# Fitting a minibinder to an Hpt domain

A leucine with glutamates on the neighboring turns of its helix gave this site its character: an oily side chain in acidic surroundings. It belonged to our target, an Hpt domain-containing protein from Alphaproteobacteria.

The target sequence: MFANQSAAKVDYRKTSVSPIEEYSNSHCADAIDFEHLERYTMGNTELEQEILQLFCEQCDTYVSSLKDSLENPEGWKQATHALKGSSRGVGAWRIAAETQAAELMVGDALYTDRISSIHAIAYAVDEVNKFVKTKYQL

The starting binder, a helical protein of 70 residues: SSEERKKRIFKKLIKRLKLLLKEPPSPERKEKVKELREEFEENGFTEIFTQIFLKPLDFREEVAESKKSQ

Modelled complex:
């Protein structure tokens, strides 16, 4: 019931990747490390789907908060720290790595670096969104 | 069965979590978060709640506090 009720036009259907890509050959290169996540879910696929869908919904909030915090060091640290923690929790290591690097980008001289980090984080979030949609046929 | 009950409980807890994520910060919301944590823990979901969900709940309170100042 958390769905945003606004019917925004979004280019969310940019999935040009075949379902039969080489995913099965490189499990740790994926957007989500299921070996890590399964420590908590014990292989319960329905539980994993619920966790990952909620995570994806929250990532949009974190990215929006980062955009609002470009000149707010406290807000920047809070958003990067929170996203890093949640990403590590679900095994989204690329997001975690990007947010860990971004967490250090405090101060006026690093404003442009923070902009670049938002793009990198958003890209990694998009990778997770696409992976989750493909895996659960959403 | 036991697995189906655990799944049903988890879905109920996640539904409540999603509602709390949309609530504006308040002392009442803080108490609901504490109660929700306890329910996750009582049903064997402690690590999931702590590592994955607690930070989004805390983050929303921090953002709202930030908006009120200034």
């Amino acid at each position: 019931m958390f769905a945003n009720q606004s019917a925004a036009k979004v280019d969310y259907r940019k999935t040009s990747v075949s379902p039969i890509e080489e995913y099965s050959n490189s499990h740790c290169a994926d957007a989500i490390d299921f070996e890590h996540l399964e420590r908590y879910t014990m292989g319960n696929t329905e539980l994993e789907q619920e966790i990952l869908q909620l995570f994806c919904e929250q990532c949009d909030t974190y990215v929006s908060s980062l955009k609002d915090s470009l000149e707010n060091p406290e807000g920047w640290k809070q958003a990067t720290h929170a996203l890093k923690g949640s990403s590590r929790g679900v095994g989204a290591w690329r997001i975690a790595a990007e947010t860990q690097a971004a967490e250090l980008m405090v101060g006026d001289a690093l404003y442009t670096d923070r902009i670049s980090s938002i793009h990198a984080i958003a890209y990694a979030v998009d990778e997770v969104n696409k992976f989750v949609k493909t895996k659960y046929q959403l | 069965s036991s697995e189906e009950r655990k799944k049903r409980i988890f879905k109920k807890l996640i539904k409540r979590l999603k509602l709390l994520l949309k609530e504006p910060p308040s002392p009442e919301r803080k108490e609901k978060v504490k109660e929700l944590r306890e329910e996750f823990e009582e049903n064997g979901f402690t690590e999931i709640f702590t590592q994955i969900f607690l930070k989004p709940l805390d983050f929303r309170e921090e953002v709202a506090e930030s908006k009120k100042s200034q």

All structures and binding effects here were computed, not measured. Each mutant was compared with the reference, the best design up to that point. Substitutions were always in the binder, and the residues they touched were the target's.

## The acidic edge and the hydrophobic middle

We began with K7→I and K55→P. K7, in helix 1, had formed a salt bridge with target E46, while K55, in helix 3, had hydrogen-bonded to target H81. Taken together, the substitutions appeared to favor predicted binding strongly, and this mutant became the reference. I7 lay against target N44 and E46, P55 only grazed target Y62 and S86, and binder S66 gained a hydrogen bond to target Q78. Proline may have reshaped helix 3, but the credit could not be divided.

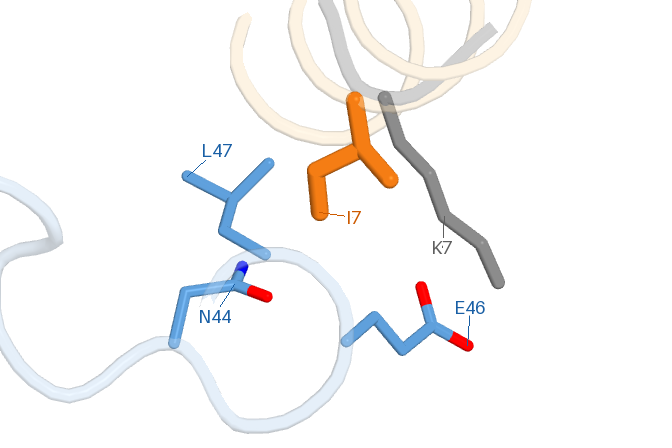
K7→I near target N44, E46 and L47, with the old side chain gray, the new one orange and target residues blue. Here and below, any dashes link polar atoms that lie close in one sampled model; only those that persist from model to model count as bonds in the text.

Next came E3→K and F49→L. E3 had brushed target N44, and F49 had no lasting contact. The modelled interaction lost a great deal of strength against the reference. K3 met target M42, L49 stayed off the target, and binder I7, E47 and I52 lost contacts with target E46, Y40 and I51, respectively. That suggested a shift of the whole binder.

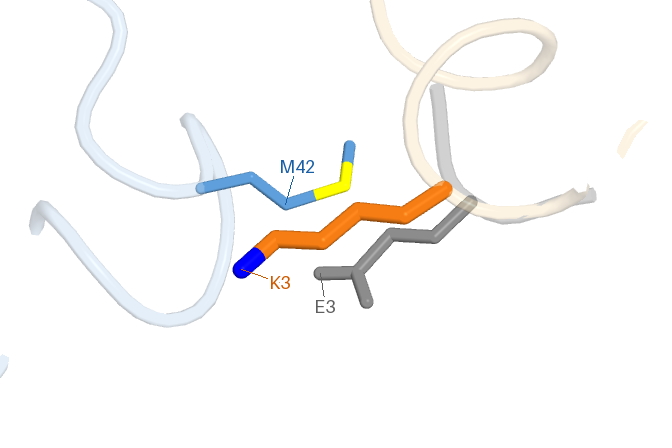
E3→K near target M42, with the old binder laid onto the new pose.

Within helix 3 came I48→G and P56→M. I48 had rested on target Y40 and I51, and P56 on Q58. The model expected binding to hold, and the reference stayed. G48 hardly reached Y40, whereas M56 spread across target L54, F55 and Q58. A gain at one position may have offset a loss at the other.

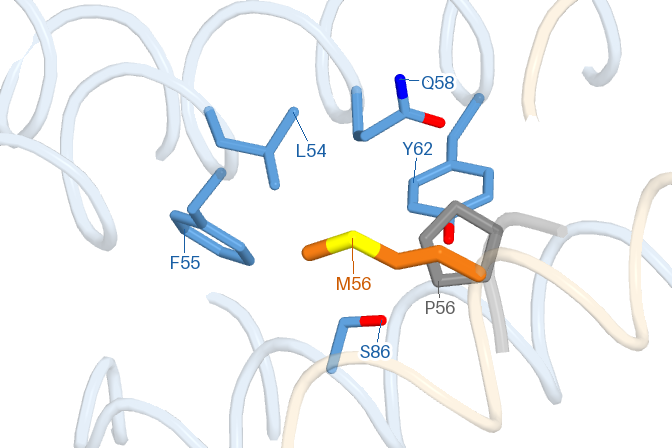
P56→M with target L54, F55, Q58, Y62 and S86.

Another mutant combined I14→N and I52→Q. I14 had skimmed target E50 and L54, while I52 sat against I51, G89 and V90. Together they appeared to disfavor predicted binding severely. The model could no longer place the binder reliably, so no new contacts could be read. Burying an amide without hydrogen-bond partners is costly, which may have been the trouble at either position.

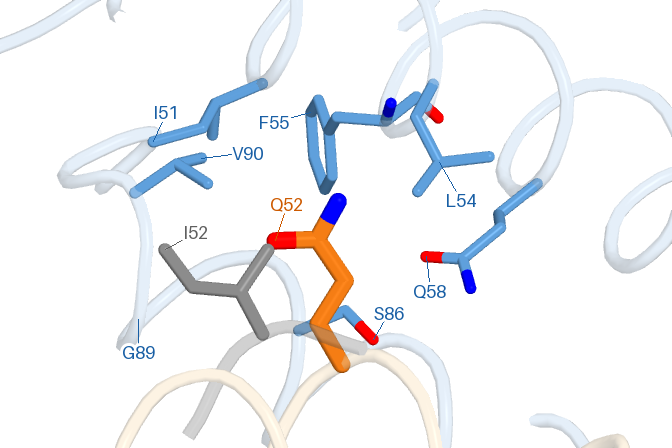
I52→Q with target I51, L54, F55, Q58, S86, G89 and V90.

Then came E3→Q, beside target N44, and E47→L, where the glutamate had leaned on target Y40. The computed interaction lost strength. Both new side chains kept the same neighbors, although the distant bond from binder S66 to target Q78 disappeared. The local contacts offered no explanation.

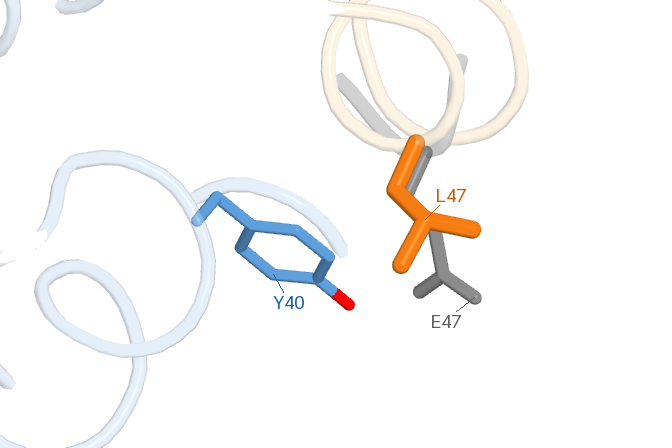
E47→L beside target Y40.

I48→S and P56→V revisited the residues lying on target Y40 and I51, and on Q58. The model expected binding to fall. S48 kept Y40 but lost I51, and V56 touched only Q58. Serine probably gave up hydrophobic cover, and valine seemed too short to make up for it as methionine might have.

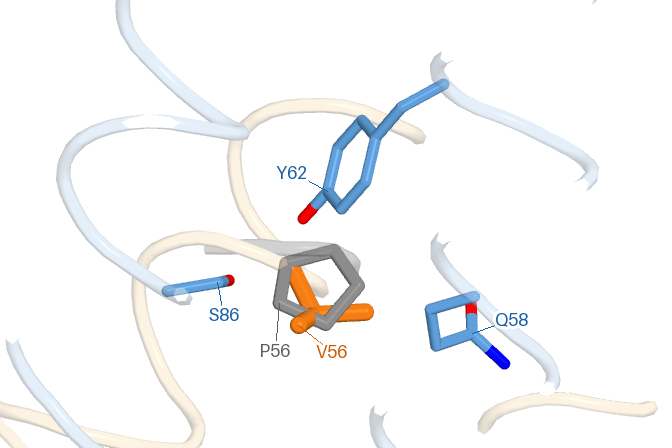
P56→V with target Q58, Y62 and S86.

## The helix bearing target E50, L54 and E57

K11→R was paired with P56→M. K11 had formed a salt bridge with target E46 and lain along E50, while P56 touched Q58. The pair appeared to favor predicted binding and became the reference. R11 bridged to E50, M56 again covered target L54, F55 and Q58, and binder I7 and F45 picked up target L47. Methionine's flexible, nonpolar chain plausibly suited that patch, though arginine may have contributed too.

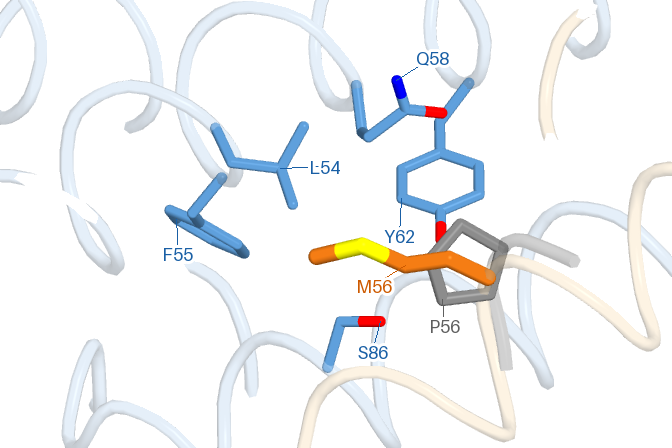
P56→M among target L54, F55, Q58, Y62 and S86.

Next were K18→R and E62→Q. K18 had rested on target L54 and bridged to E57, and E62 had touched Q78. The modelled interaction gained strength, making this the reference. Both positions kept their partners, and binder S66 regained its hydrogen bond to target Q78. Arginine's broad charged group may have held E57 more securely, or the neutral glutamine may have sat better beside Q78.

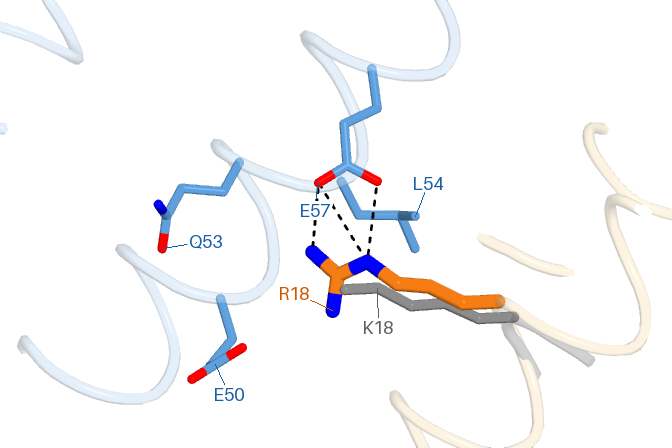
K18→R with target E50, Q53, L54 and E57.

R18→K then accompanied F49→L. R18 had engaged target L54 and E57, while F49 still lacked a stable partner. The model expected binding to fall. K18 retained L54 but not the salt bridge, and L49 found no contact. Lysine had made that bridge earlier, so it seemed a less dependable partner rather than an impossible one.

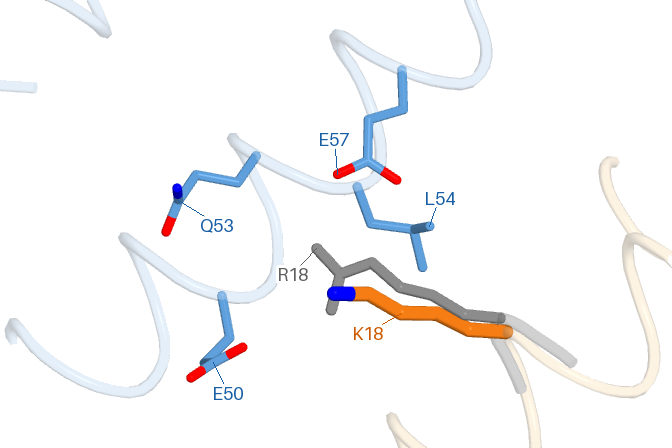
R18→K with target E50, Q53, L54 and E57.

R18→K was also combined with I48→G, replacing the residues on target L54 and E57, and on Y40 and I51. This combination appeared to disfavor predicted binding. The E57 bridge vanished again, and G48 scarcely met Y40. Binder F45 moved from target L47 to Y40 and I51, perhaps filling the vacancy only in part.

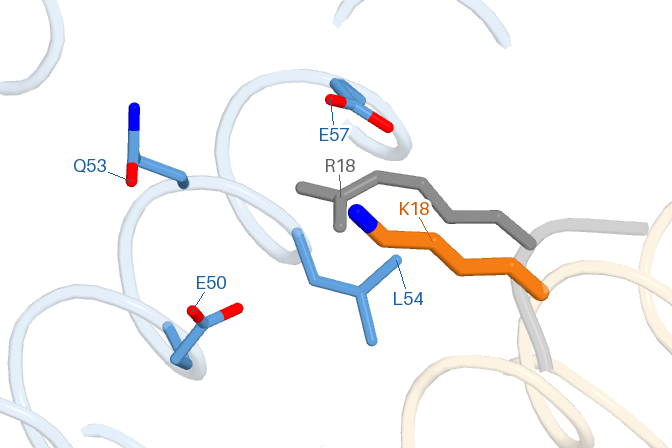
R18→K near target E50, Q53, L54 and E57.

R18→L and Q62→Y altered the contacts with target L54 and E57, and with Q78. The computed interaction weakened against the reference. L18 kept L54 but had no charge to offer E57. The new tyrosine reached target E74, G75 and Q78, hydrogen-bonding to the G75 backbone, while binder S66 lost its bond to Q78. The added contacts apparently did not repay the losses.

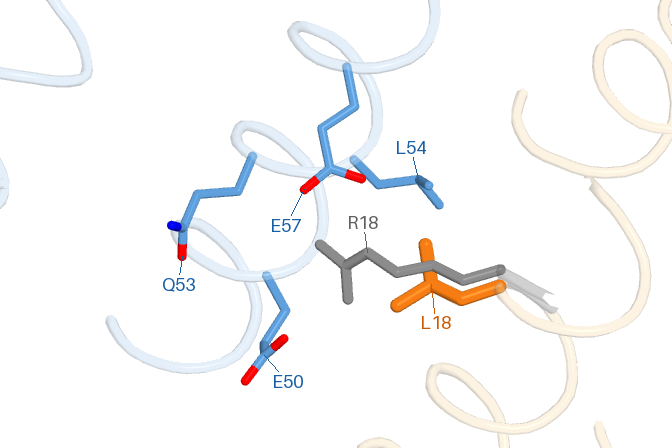
R18→L with target E50, Q53, L54 and E57.

## Helix 1 and its neighbors around target Y40 and L47

E3→K returned alongside I48→G. E3 had lightly touched target N44, and I48 had covered Y40 and I51. The model expected binding to fall sharply. K3 had no persistent partner, G48 just grazed Y40, and binder I7 and F10 slipped off target E46 and E50, respectively. Helix 1 seemed to have been displaced.

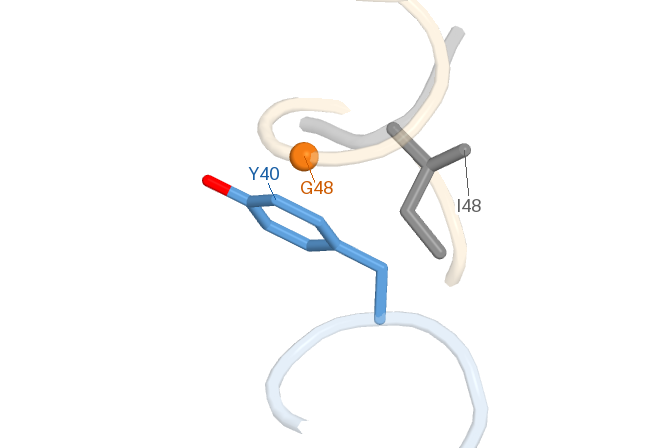
I48→G near target Y40, with the old binder laid onto the new pose.

E3→K was then paired with R18→K, changing the residues near target N44 and on L54 and E57. Together they appeared to disfavor predicted binding. K3 again stayed clear of the target, K18 missed E57, and binder I7 and F45 left target L47. The glutamate at position 3 may have mattered indirectly, since negative charge near a helix's N-terminus tends to stabilize it.

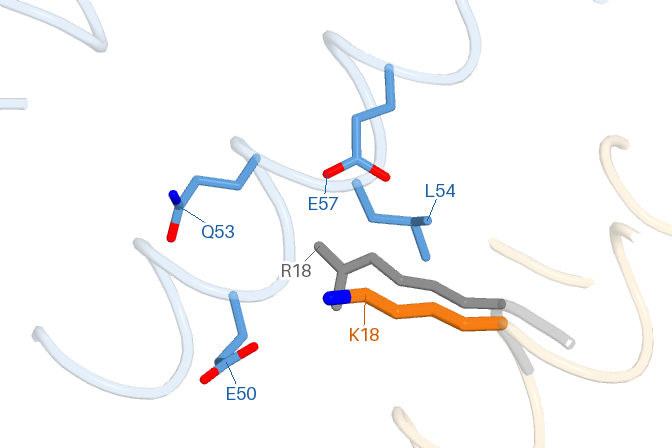
R18→K beside target E50, Q53, L54 and E57.

Next came L17→V and I48→G, at residues that had lain on target L54, and on Y40 and I51. The modelled interaction lost strength. V17 and G48 were left only brushing L54 and Y40, respectively. The shorter residues probably loosened the hydrophobic fit.

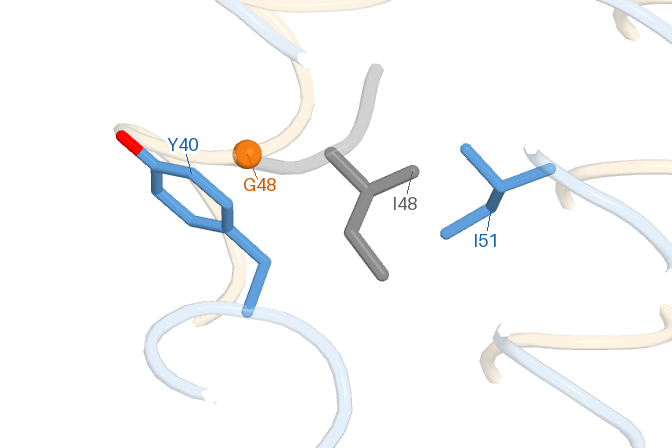
I48→G with target Y40 and I51.

I7→M came with Q62→I. I7 had sat on target E46 and L47, and Q62 on Q78. The model expected binding to fall. The replacements kept those partners, but binder R11 lost its bridge to target E50, F10 lost target I51, and F59 traded target Q78 for T61. Small changes of shape may have unsettled the neighbors.

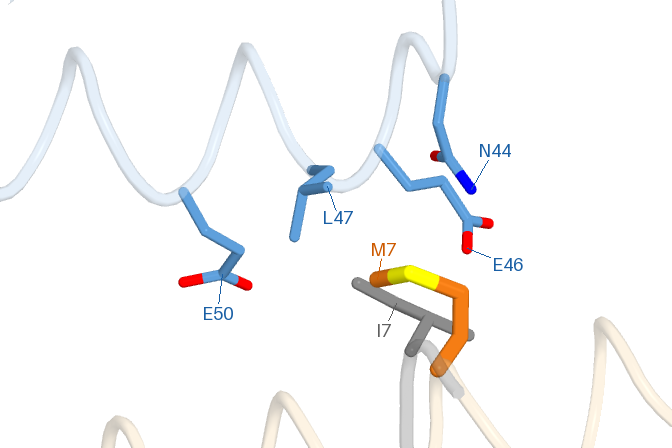
I7→M with target N44, E46, L47 and E50.

Another mutant carried F10→K and L21→K. F10 had covered target L47, E50 and I51, and L21 had covered L54 and Q58. The pair appeared to disfavor predicted binding heavily. K10 hydrogen-bonded to the backbone of target Y40 and kept L47 but lost E50 and I51, while K21 added a hydrogen bond to Q58. Those bonds probably could not pay for losing an aromatic ring and placing charges against nonpolar surface.

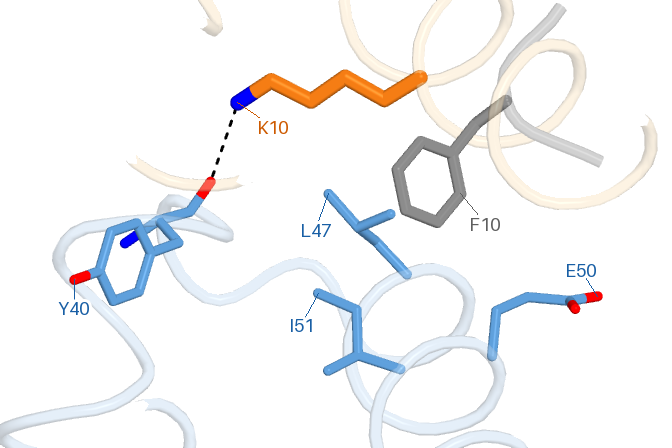
F10→K with target Y40, L47, E50 and I51.

I14→V and L36→V changed a residue skimming target E50 and L54, and one in helix 2 with no sustained contact. The computed interaction kept about the strength of the reference, which stayed in place. V14 skimmed the same residues and V36 remained away from the target, although binder R18 lost its contact with L54. Modest trimming seemed tolerable at these positions.

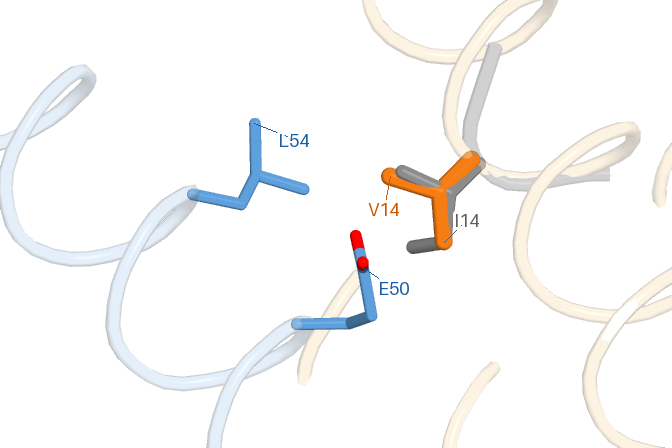
I14→V with target E50 and L54.

## The whole interface

The best design carried K7→I, K11→R, K18→R, K55→P, P56→M and E62→Q. It was predicted to bind far better than the start, with a confidently modelled interface.

Its sequence: SSEERKIRIFRKLIKRLRLLLKEPPSPERKEKVKELREEFEENGFTEIFTQIFLPMLDFREQVAESKKSQ

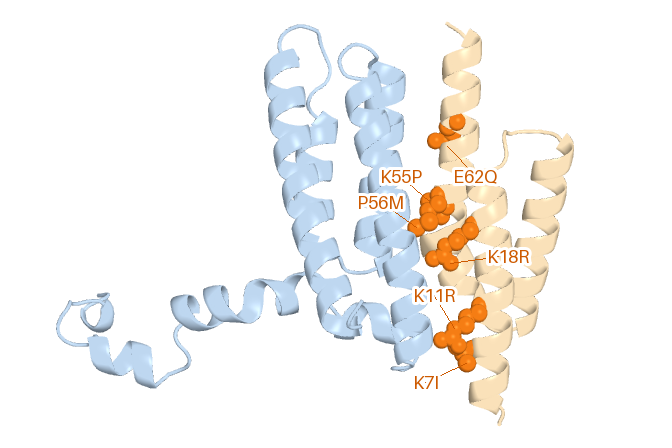
The final complex, with the target pale blue, the binder pale orange and side chains that differ from the start as orange spheres.

The predictions favored substantial hydrophobic side chains over the target's middle. Binder I7, F10 and F45 covered target L47; I48 and I52 covered target Y40 and I51; and L17, L21, F53 and M56 gathered around target L54, with methionine also reaching F55. Binder F59, never substituted, lay against target Y62 and its neighbors.

At the edges, the predictions favored binder arginines at 11 and 18, facing target E46, E50 and E57, and neutral polar residues, binder Q62 and S66, by target Q78. Because substitutions came in pairs, each preference remained an inference. The model's results argued against replacing binder E3 or R18, shrinking 17 or 48, and putting polar or charged groups into the hydrophobic contact, even where they made new hydrogen bonds.